Biochemist: The target is a helix-turn-helix domain-containing protein from Clostridia: MDYMTLKEASEKWGVSIRQINYYCAGGRIPGAVKVATIWLLPKDAEKPVDMRTKQGKEQKNAKDTLC

The starting design is a 94-residue minibinder: QSDMEFLFMIANEAKAKLGPKVDVNDLGIDTEVGIMIKDDKSLVRKILNFLREKGLDFYAEPADDGVPYSWDAHVNVNGREYVFWIMVYPPYNQ

Structure prediction before any mutation:
């Protein structure tokens, strides 16, 4: 199993290191493990569902309704 | 760099003092040290009090980074700016 760091995942997914750390801490990345102070993620891990995507969809729907 | 080693030392001292719900995280960012808190948001204030007791030149504010329930403690060390990024997980407010 190959692993990547938070920085590598950030570059791969275009998501901030802080956001990926939050995903790891919340158990949202299957196979992610913390070794001492460092998170390691499976290189084949998929980007978790983004709460901003859900919020963006709700904002778009509200705007469309008003129009 | 010795500034970052110093900040990691301080973070590990906070972990040792405040118990197993506090953990230290290396974010891979040259100017930031992560401090993670499991479940207990009251520990944020205790960490900030610990930093004050250590005599660090810092100020703290909620982080504006899209991560729920996180703070930036902005620390000046040797004329350079660093951050303890403090976050509580899971993301629920209790």
């Amino acid at each position: 199993m190959d692993y990547m760091t938070l920085k590598e995942a950030s570059e791969k997914w275009g998501v901030s290191i802080r956001q990926i750390n939050y995903y790891c801490a919340g158990g949202r990345i299957p196979g992610a493990v913390k070794v001492a102070t460092i998170w390691l993620l499976p290189k084949d891990a998929e980007k978790p569902v983004d709460m901003r995507t859900k919020q963006g969809k709700e904002q778009k729907n509200a705007k469309d309704t008003l129009c | 760099q010795s500034d970052m080693e110093f900040l990691f030392m301080i973070a590990n001292e906070a972990k040792a003092k405040l118990g197993p719900k506090v953990d230290v995280n290396d974010l891979g960012i040259d100017t930031e040290v992560g401090i993670m808190i499991k479940d207990d948001k009251s520990l944020v204030r205790k960490i900030l009090n610990f930093l004050r007791e250590k005599g660090l030149d810092f100020y703290a504010e909620p982080a504006d980074d899209g991560v729920p329930y996180s703070w930036d403690a902005h620390v000046n060390v040797n004329g350079r700016e660093y951050v303890f990024w403090i976050m509580v997980y899971p993301p629920y407010n209790q």

What does the site look like?

Structural biologist: The target offers a helical face bearing I17, R18, Q19, N21, Y22 and A25, beside a strand-and-loop region with K34, T37 and W39. The binder meets it with strands and loops, placing acidic side chains at R18 and K34. All structures and binding effects here are computed, not measured.

Biochemist: Binder V67 rests against target R18, Q19 and Y22. Can I order V67I without worrying about losing binding?

Structural biologist: Yes, predicted binding holds steady. Isoleucine reaches the same residues from this loop despite a shift in pose, so its extra carbon seems to add little. The starting design stays.

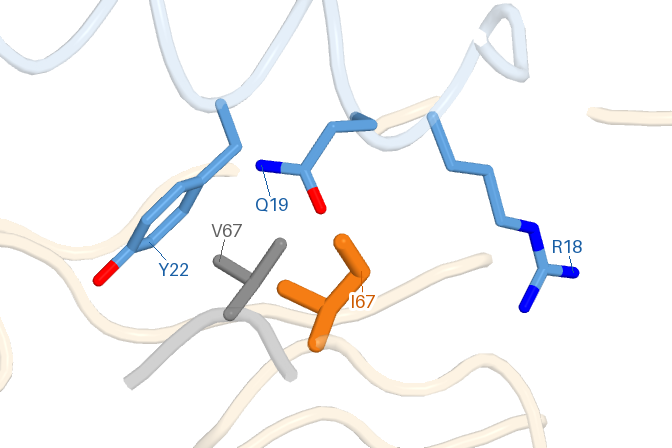
V67I beside target R18, Q19 and Y22, with the old side chain gray, the new one orange and target residues blue. These views use one predicted model apiece and draw its polar contacts as dashes; only those that persist from model to model count as bonds in the text.

Biochemist: N49, in the binder's second helix, has no lasting target contact. Is binding better or worse after N49D?

Structural biologist: Neither, it is predicted to be similar. The pose moves, but aspartate finds no partner either, which probably explains the indifference. N49 stays.

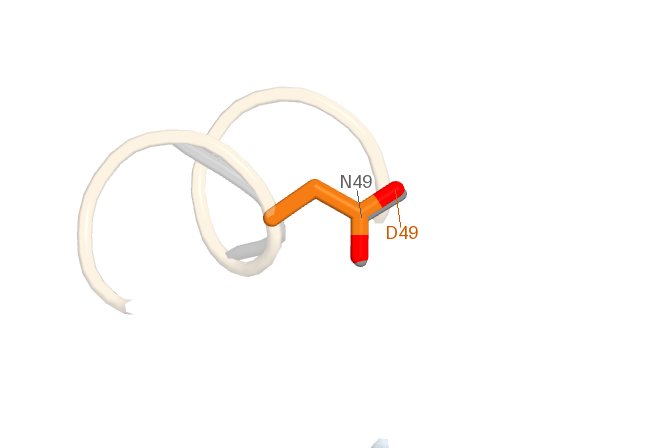
N49D, with the old binder laid onto the new pose and no target residue near enough to draw.

Biochemist: Y89, on the binder's fifth strand, touches target A25. Is Y89V expected to increase affinity?

Structural biologist: No, no change is expected. Valine still reaches A25 in a shifted pose, and binder M36 moves from target K34 to A25. A smaller nonpolar group apparently suffices, but it is not carried forward.

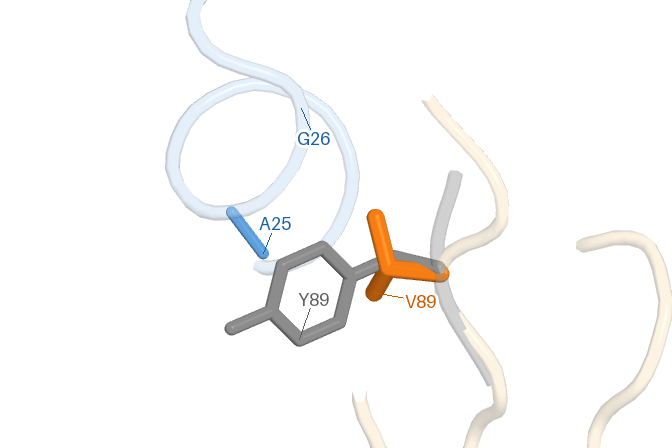
Y89V near target A25 and G26, with the old binder laid onto the new pose.

Biochemist: Binder loop residue G66 grazes target Q19, and W85, on the fifth strand, lies against R18 and N21. Is G66L+W85T harmful or helpful?

Structural biologist: Harmful, by the prediction, so both are dropped. L66 still only grazes Q19, while T85 keeps R18 but loses N21. The pose shifts, and binder D65 stops leaning on R18. Losing the broad tryptophan ring is a plausible cause, though replacing a flexible glycine could also matter.

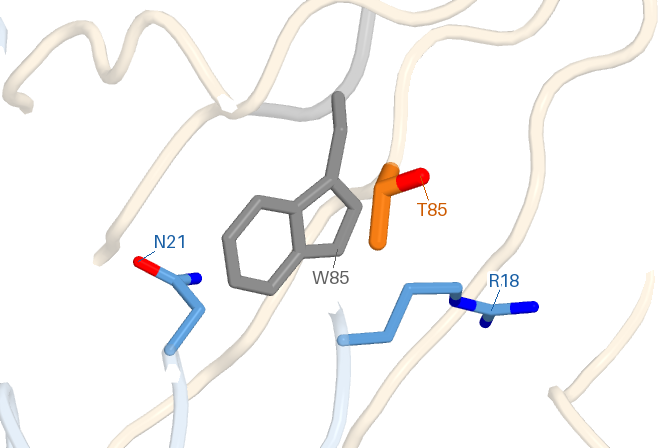
W85T beside target R18 and N21.

Biochemist: N25, on the binder's first strand, hydrogen-bonds to target N21, while A16 in its first helix and D30 in a loop have no stable contacts. Can I order A16K+N25D+D30E without losing binding?

Structural biologist: Yes, binding is predicted to improve, making this the best design so far. D25 keeps the bond to N21, adds one to target W39 and forms a salt bridge with K34. K16 and E30 remain unengaged, so the new charge pair is an attractive explanation, though this design alone cannot separate the replacements.

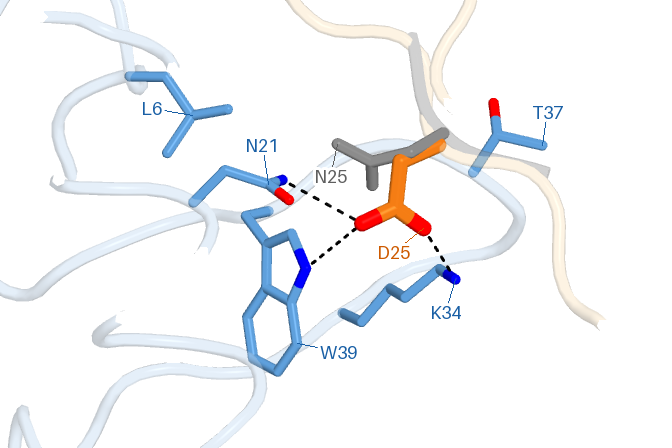
N25D among target L6, N21, K34, T37 and W39.

Biochemist: With binder D25 now engaging N21, W39 and K34, would binding be better or worse after the reversal, D25N?

Structural biologist: Worse, the prediction says, so D25 stays. Asparagine hydrogen-bonds to target N21 and K34, but the salt bridge and the W39 bond disappear. The two side chains are nearly the same shape, so this single replacement suggests that the negative charge matters.

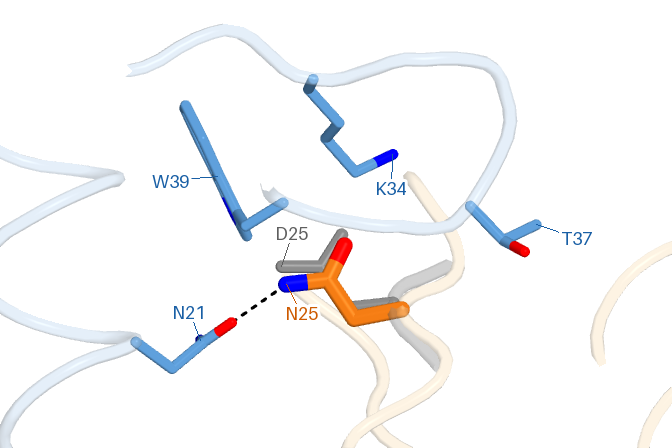
D25N beside target N21, K34, T37 and W39.

Biochemist: N12, in the binder's first helix, has no persistent contact, and M36, on its second strand, just brushes target N21. Is N12E+M36N expected to increase affinity?

Structural biologist: Yes, an increase is expected, and this becomes the best design so far. E12 only skims target T37, and N36 skims K34. However, the pose shifts so that binder D25 and M87 settle against N21, and L27 against I17. The benefit may come from that reseating, and neither replacement can take sole credit.

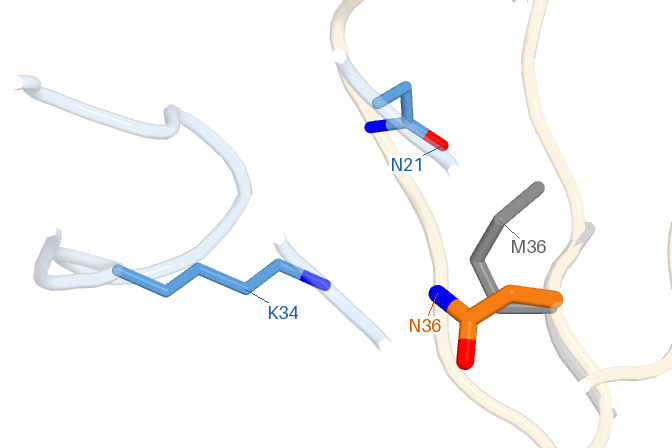
M36N near target N21 and K34.

Biochemist: Binder loop residue L27 covers target I17 and N21, and E32, on the second strand, forms a salt bridge with R18. Is L27E+E32M harmful or helpful?

Structural biologist: Very harmful in the prediction, and both are discarded. No reliable binding arrangement emerges, so I cannot describe new contacts. Putting a charge beside nonpolar I17 while taking an acidic partner from R18 probably mismatches both spots.

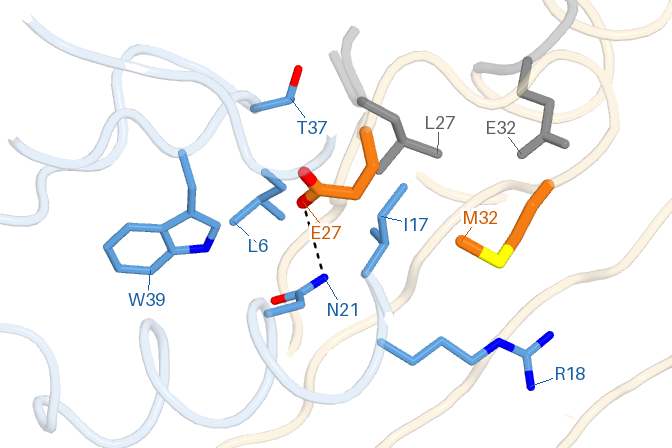
L27E+E32M with target L6, I17, R18, N21, T37 and W39.

Biochemist: Binder D25 sits against target N21 and pairs with K34, while loop residue I29 touches I17. Can I safely order D25N+I29N?

Structural biologist: No, predicted binding drops sharply, so neither is kept. In the altered pose, N25 hydrogen-bonds to target W39 but lacks the salt bridge, and N29 holds onto nothing. The drop exceeds that for D25N alone in an earlier background, suggesting that nonpolar contact with I17 also counts.

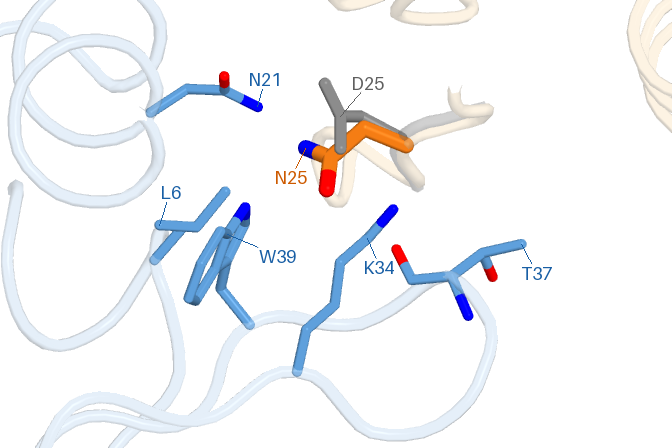
D25N among target L6, N21, K34, T37 and W39.

Biochemist: Binder V67 still meets target R18, Q19 and Y22. Would the best design so far bind better or worse after V67I?

Structural biologist: Neither, the prediction is again similar. I67 keeps Q19 and Y22 but leaves R18, and binder M87 slips off N21. The position seems to accept either branched nonpolar residue, and valine stays.

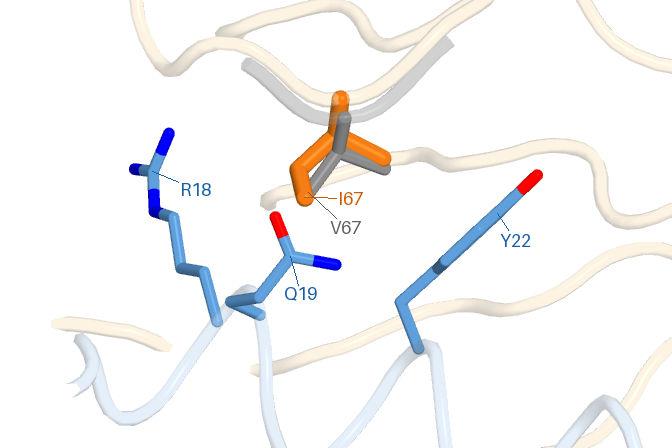
V67I beside target R18, Q19 and Y22.

Biochemist: Binder loop residue P68 lies against target Y22, and M87, on the fifth strand, against N21 and Y22. Is P68S+M87Y expected to increase affinity?

Structural biologist: No, a decrease is expected, and the pair is set aside. The pose moves, with Y87 hydrogen-bonding to N21 and contacting Y22 and A25, while S68 scarcely reaches Y22. Losing proline's rigidity and its fit against the ring may outweigh those gains, or the bulkier tyrosine may itself displace the binder.

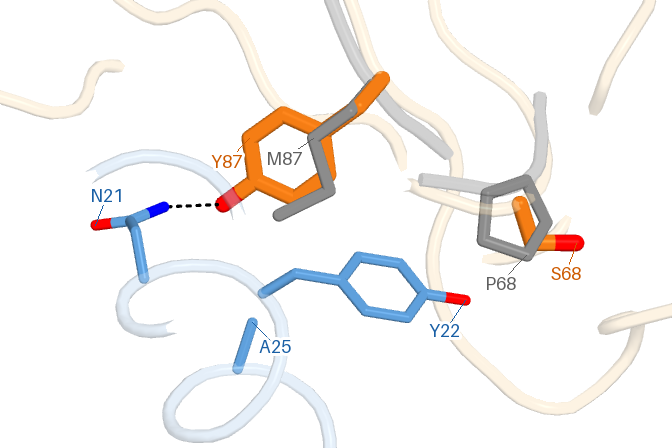
P68S+M87Y beside target N21, Y22 and A25.

Biochemist: Binder loop residue A63 grazes target R18, and Y89 now rests on Y22 and A25. Is A63I+Y89D harmful or helpful?

Structural biologist: Strongly harmful, as computed, so neither goes forward. I63 still only grazes R18, and D89 hardly reaches Y22, A25 or G26. As the pose shifts, binder D65, M87 and P90 lose their packing against R18, N21 and Y22, respectively. Since valine was tolerated at 89 earlier, charge on this largely nonpolar patch seems a likelier problem than size, though A63I may contribute.

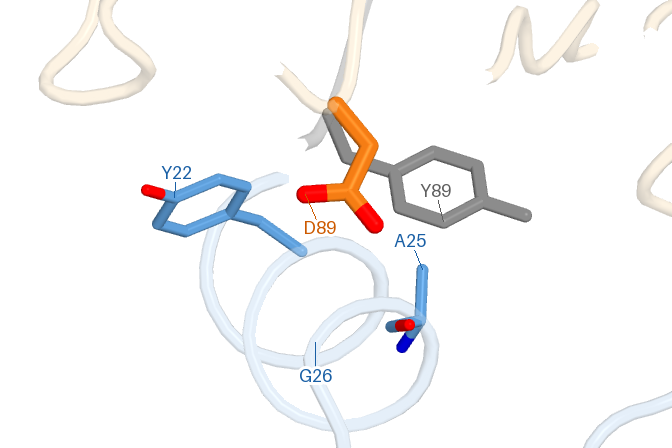
Y89D near target Y22, A25 and G26, with the old binder laid onto the new pose.

Biochemist: Binder L27 contacts target I17 and N21, fifth-strand V88 brushes Y22, and terminal Q94 brushes R28. Can I order L27V+V88A+Q94A without losing binding?

Structural biologist: No, a large loss is predicted, and all three are dropped. V27 touches target L6 instead, A88 still brushes Y22, and A94 has no lasting contact. The binder shifts and gains some contacts, but E32 loses its salt bridge to R18, V24 its packing against T37, and W85 its contact with N21. Leucine's reach may help seat the interface, although L27V is not isolated here.

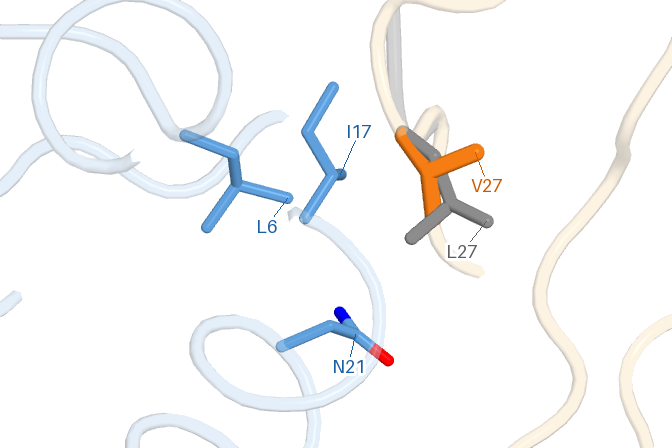
L27V near target L6, I17 and N21, with the old binder laid onto the new pose.

Biochemist: P90, in the loop after the binder's fifth strand, leans on target Y22. Is binding better or worse after P90E?

Structural biologist: Better, according to the prediction, making this the best design so far. E90 itself only skims target G26, but the pose changes, and binder Y92 gains a backbone-to-backbone hydrogen bond with G26 and lies against R28. Removing proline probably frees the backbone to place Y92, so the gain may owe little to glutamate itself.

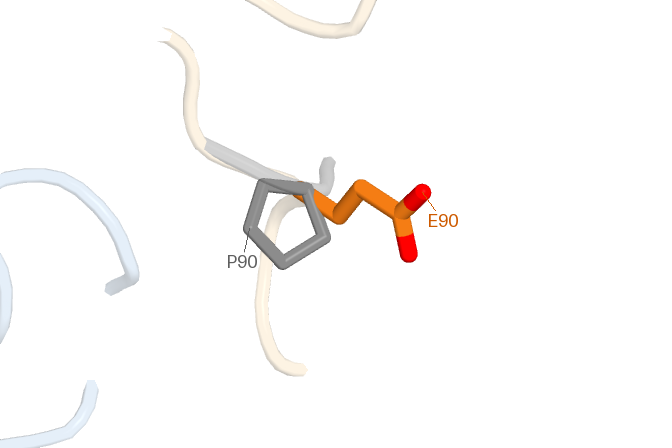
P90E, with the old binder laid onto the new pose and no target residue near enough to draw.

Biochemist: Binder D25 still touches target N21 and pairs with K34. Is D25R expected to increase affinity?

Structural biologist: No, a decrease is expected, so D25 stays. Arginine lies along target K34, T37 and W39 and hydrogen-bonds to the backbone of A36, T37 and I38. Yet the salt bridge is gone, and in the shifted pose binder V24 loses K34 and T37, while L27 leaves I17. The new contacts apparently cannot repay those losses.

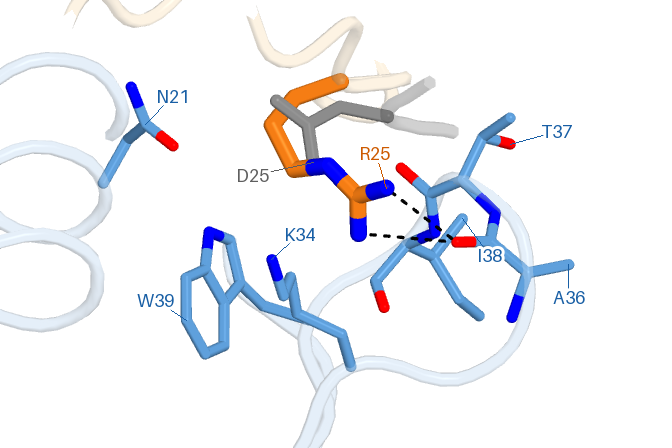
D25R among target N21, K34, A36, T37, I38 and W39.

Biochemist: D72, on the binder's fourth strand, forms a salt bridge with target R18. Is D72E harmful or helpful?

Structural biologist: Neither, as modelled. Glutamate keeps the bridge and adds packing against R18, suggesting that length matters little while the charge is preserved. D72 stays.

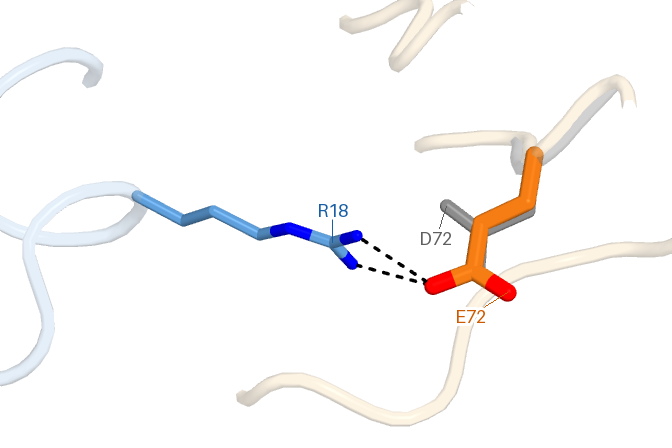
D72E beside target R18.

Biochemist: Which design comes out best overall?

Structural biologist: The one carrying N12E+A16K+N25D+D30E+M36N+P90E, predicted to bind far better than the start, with a confidently modelled interface: QSDMEFLFMIAEEAKKKLGPKVDVDDLGIETEVGINIKDDKSLVRKILNFLREKGLDFYAEPADDGVPYSWDAHVNVNGREYVFWIMVYEPYNQ

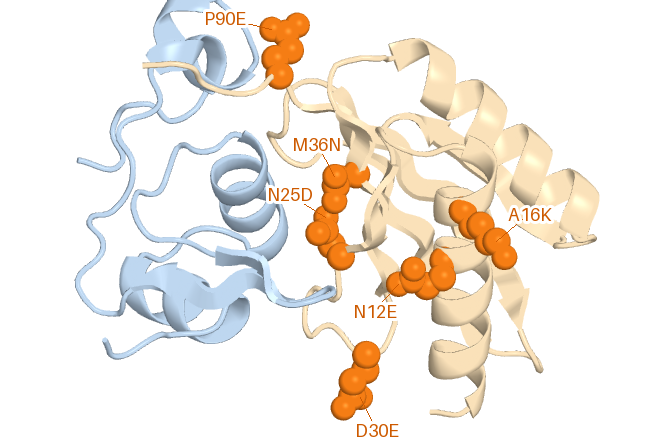
The final complex, with the target pale blue, the binder pale orange and side chains that differ from the start as orange spheres.

Biochemist: So what does this target want from a binder?

Structural biologist: The predictions favor acidic partners for its basic residues: binder D23 and D25 at target K34, and E32, D65 and D72 around R18. The evidence is clearest for aspartate at 25, while either acid serves at 72. Backbone hydrogen bonds from binder V24 and D26 to target K34 and T37 secure one side, and Y92 bonds to G26 on the other, apparently helped by removing proline at 90.

In between, they favor nonpolar and aromatic side chains: binder L27 and I29 on target I17, W85 across R18 and N21, and V67, P68, M87 and Y89 around Y22. Isoleucine is tolerated at 67, as is valine at 89 in the starting design. The predictions argue against neutralizing or reversing the charge at 25. Less certainly, because those replacements come in combinations, they also disfavor shortening L27, removing the acid at 32, or putting small polar or charged residues at 27, 29, 68, 85 and 89.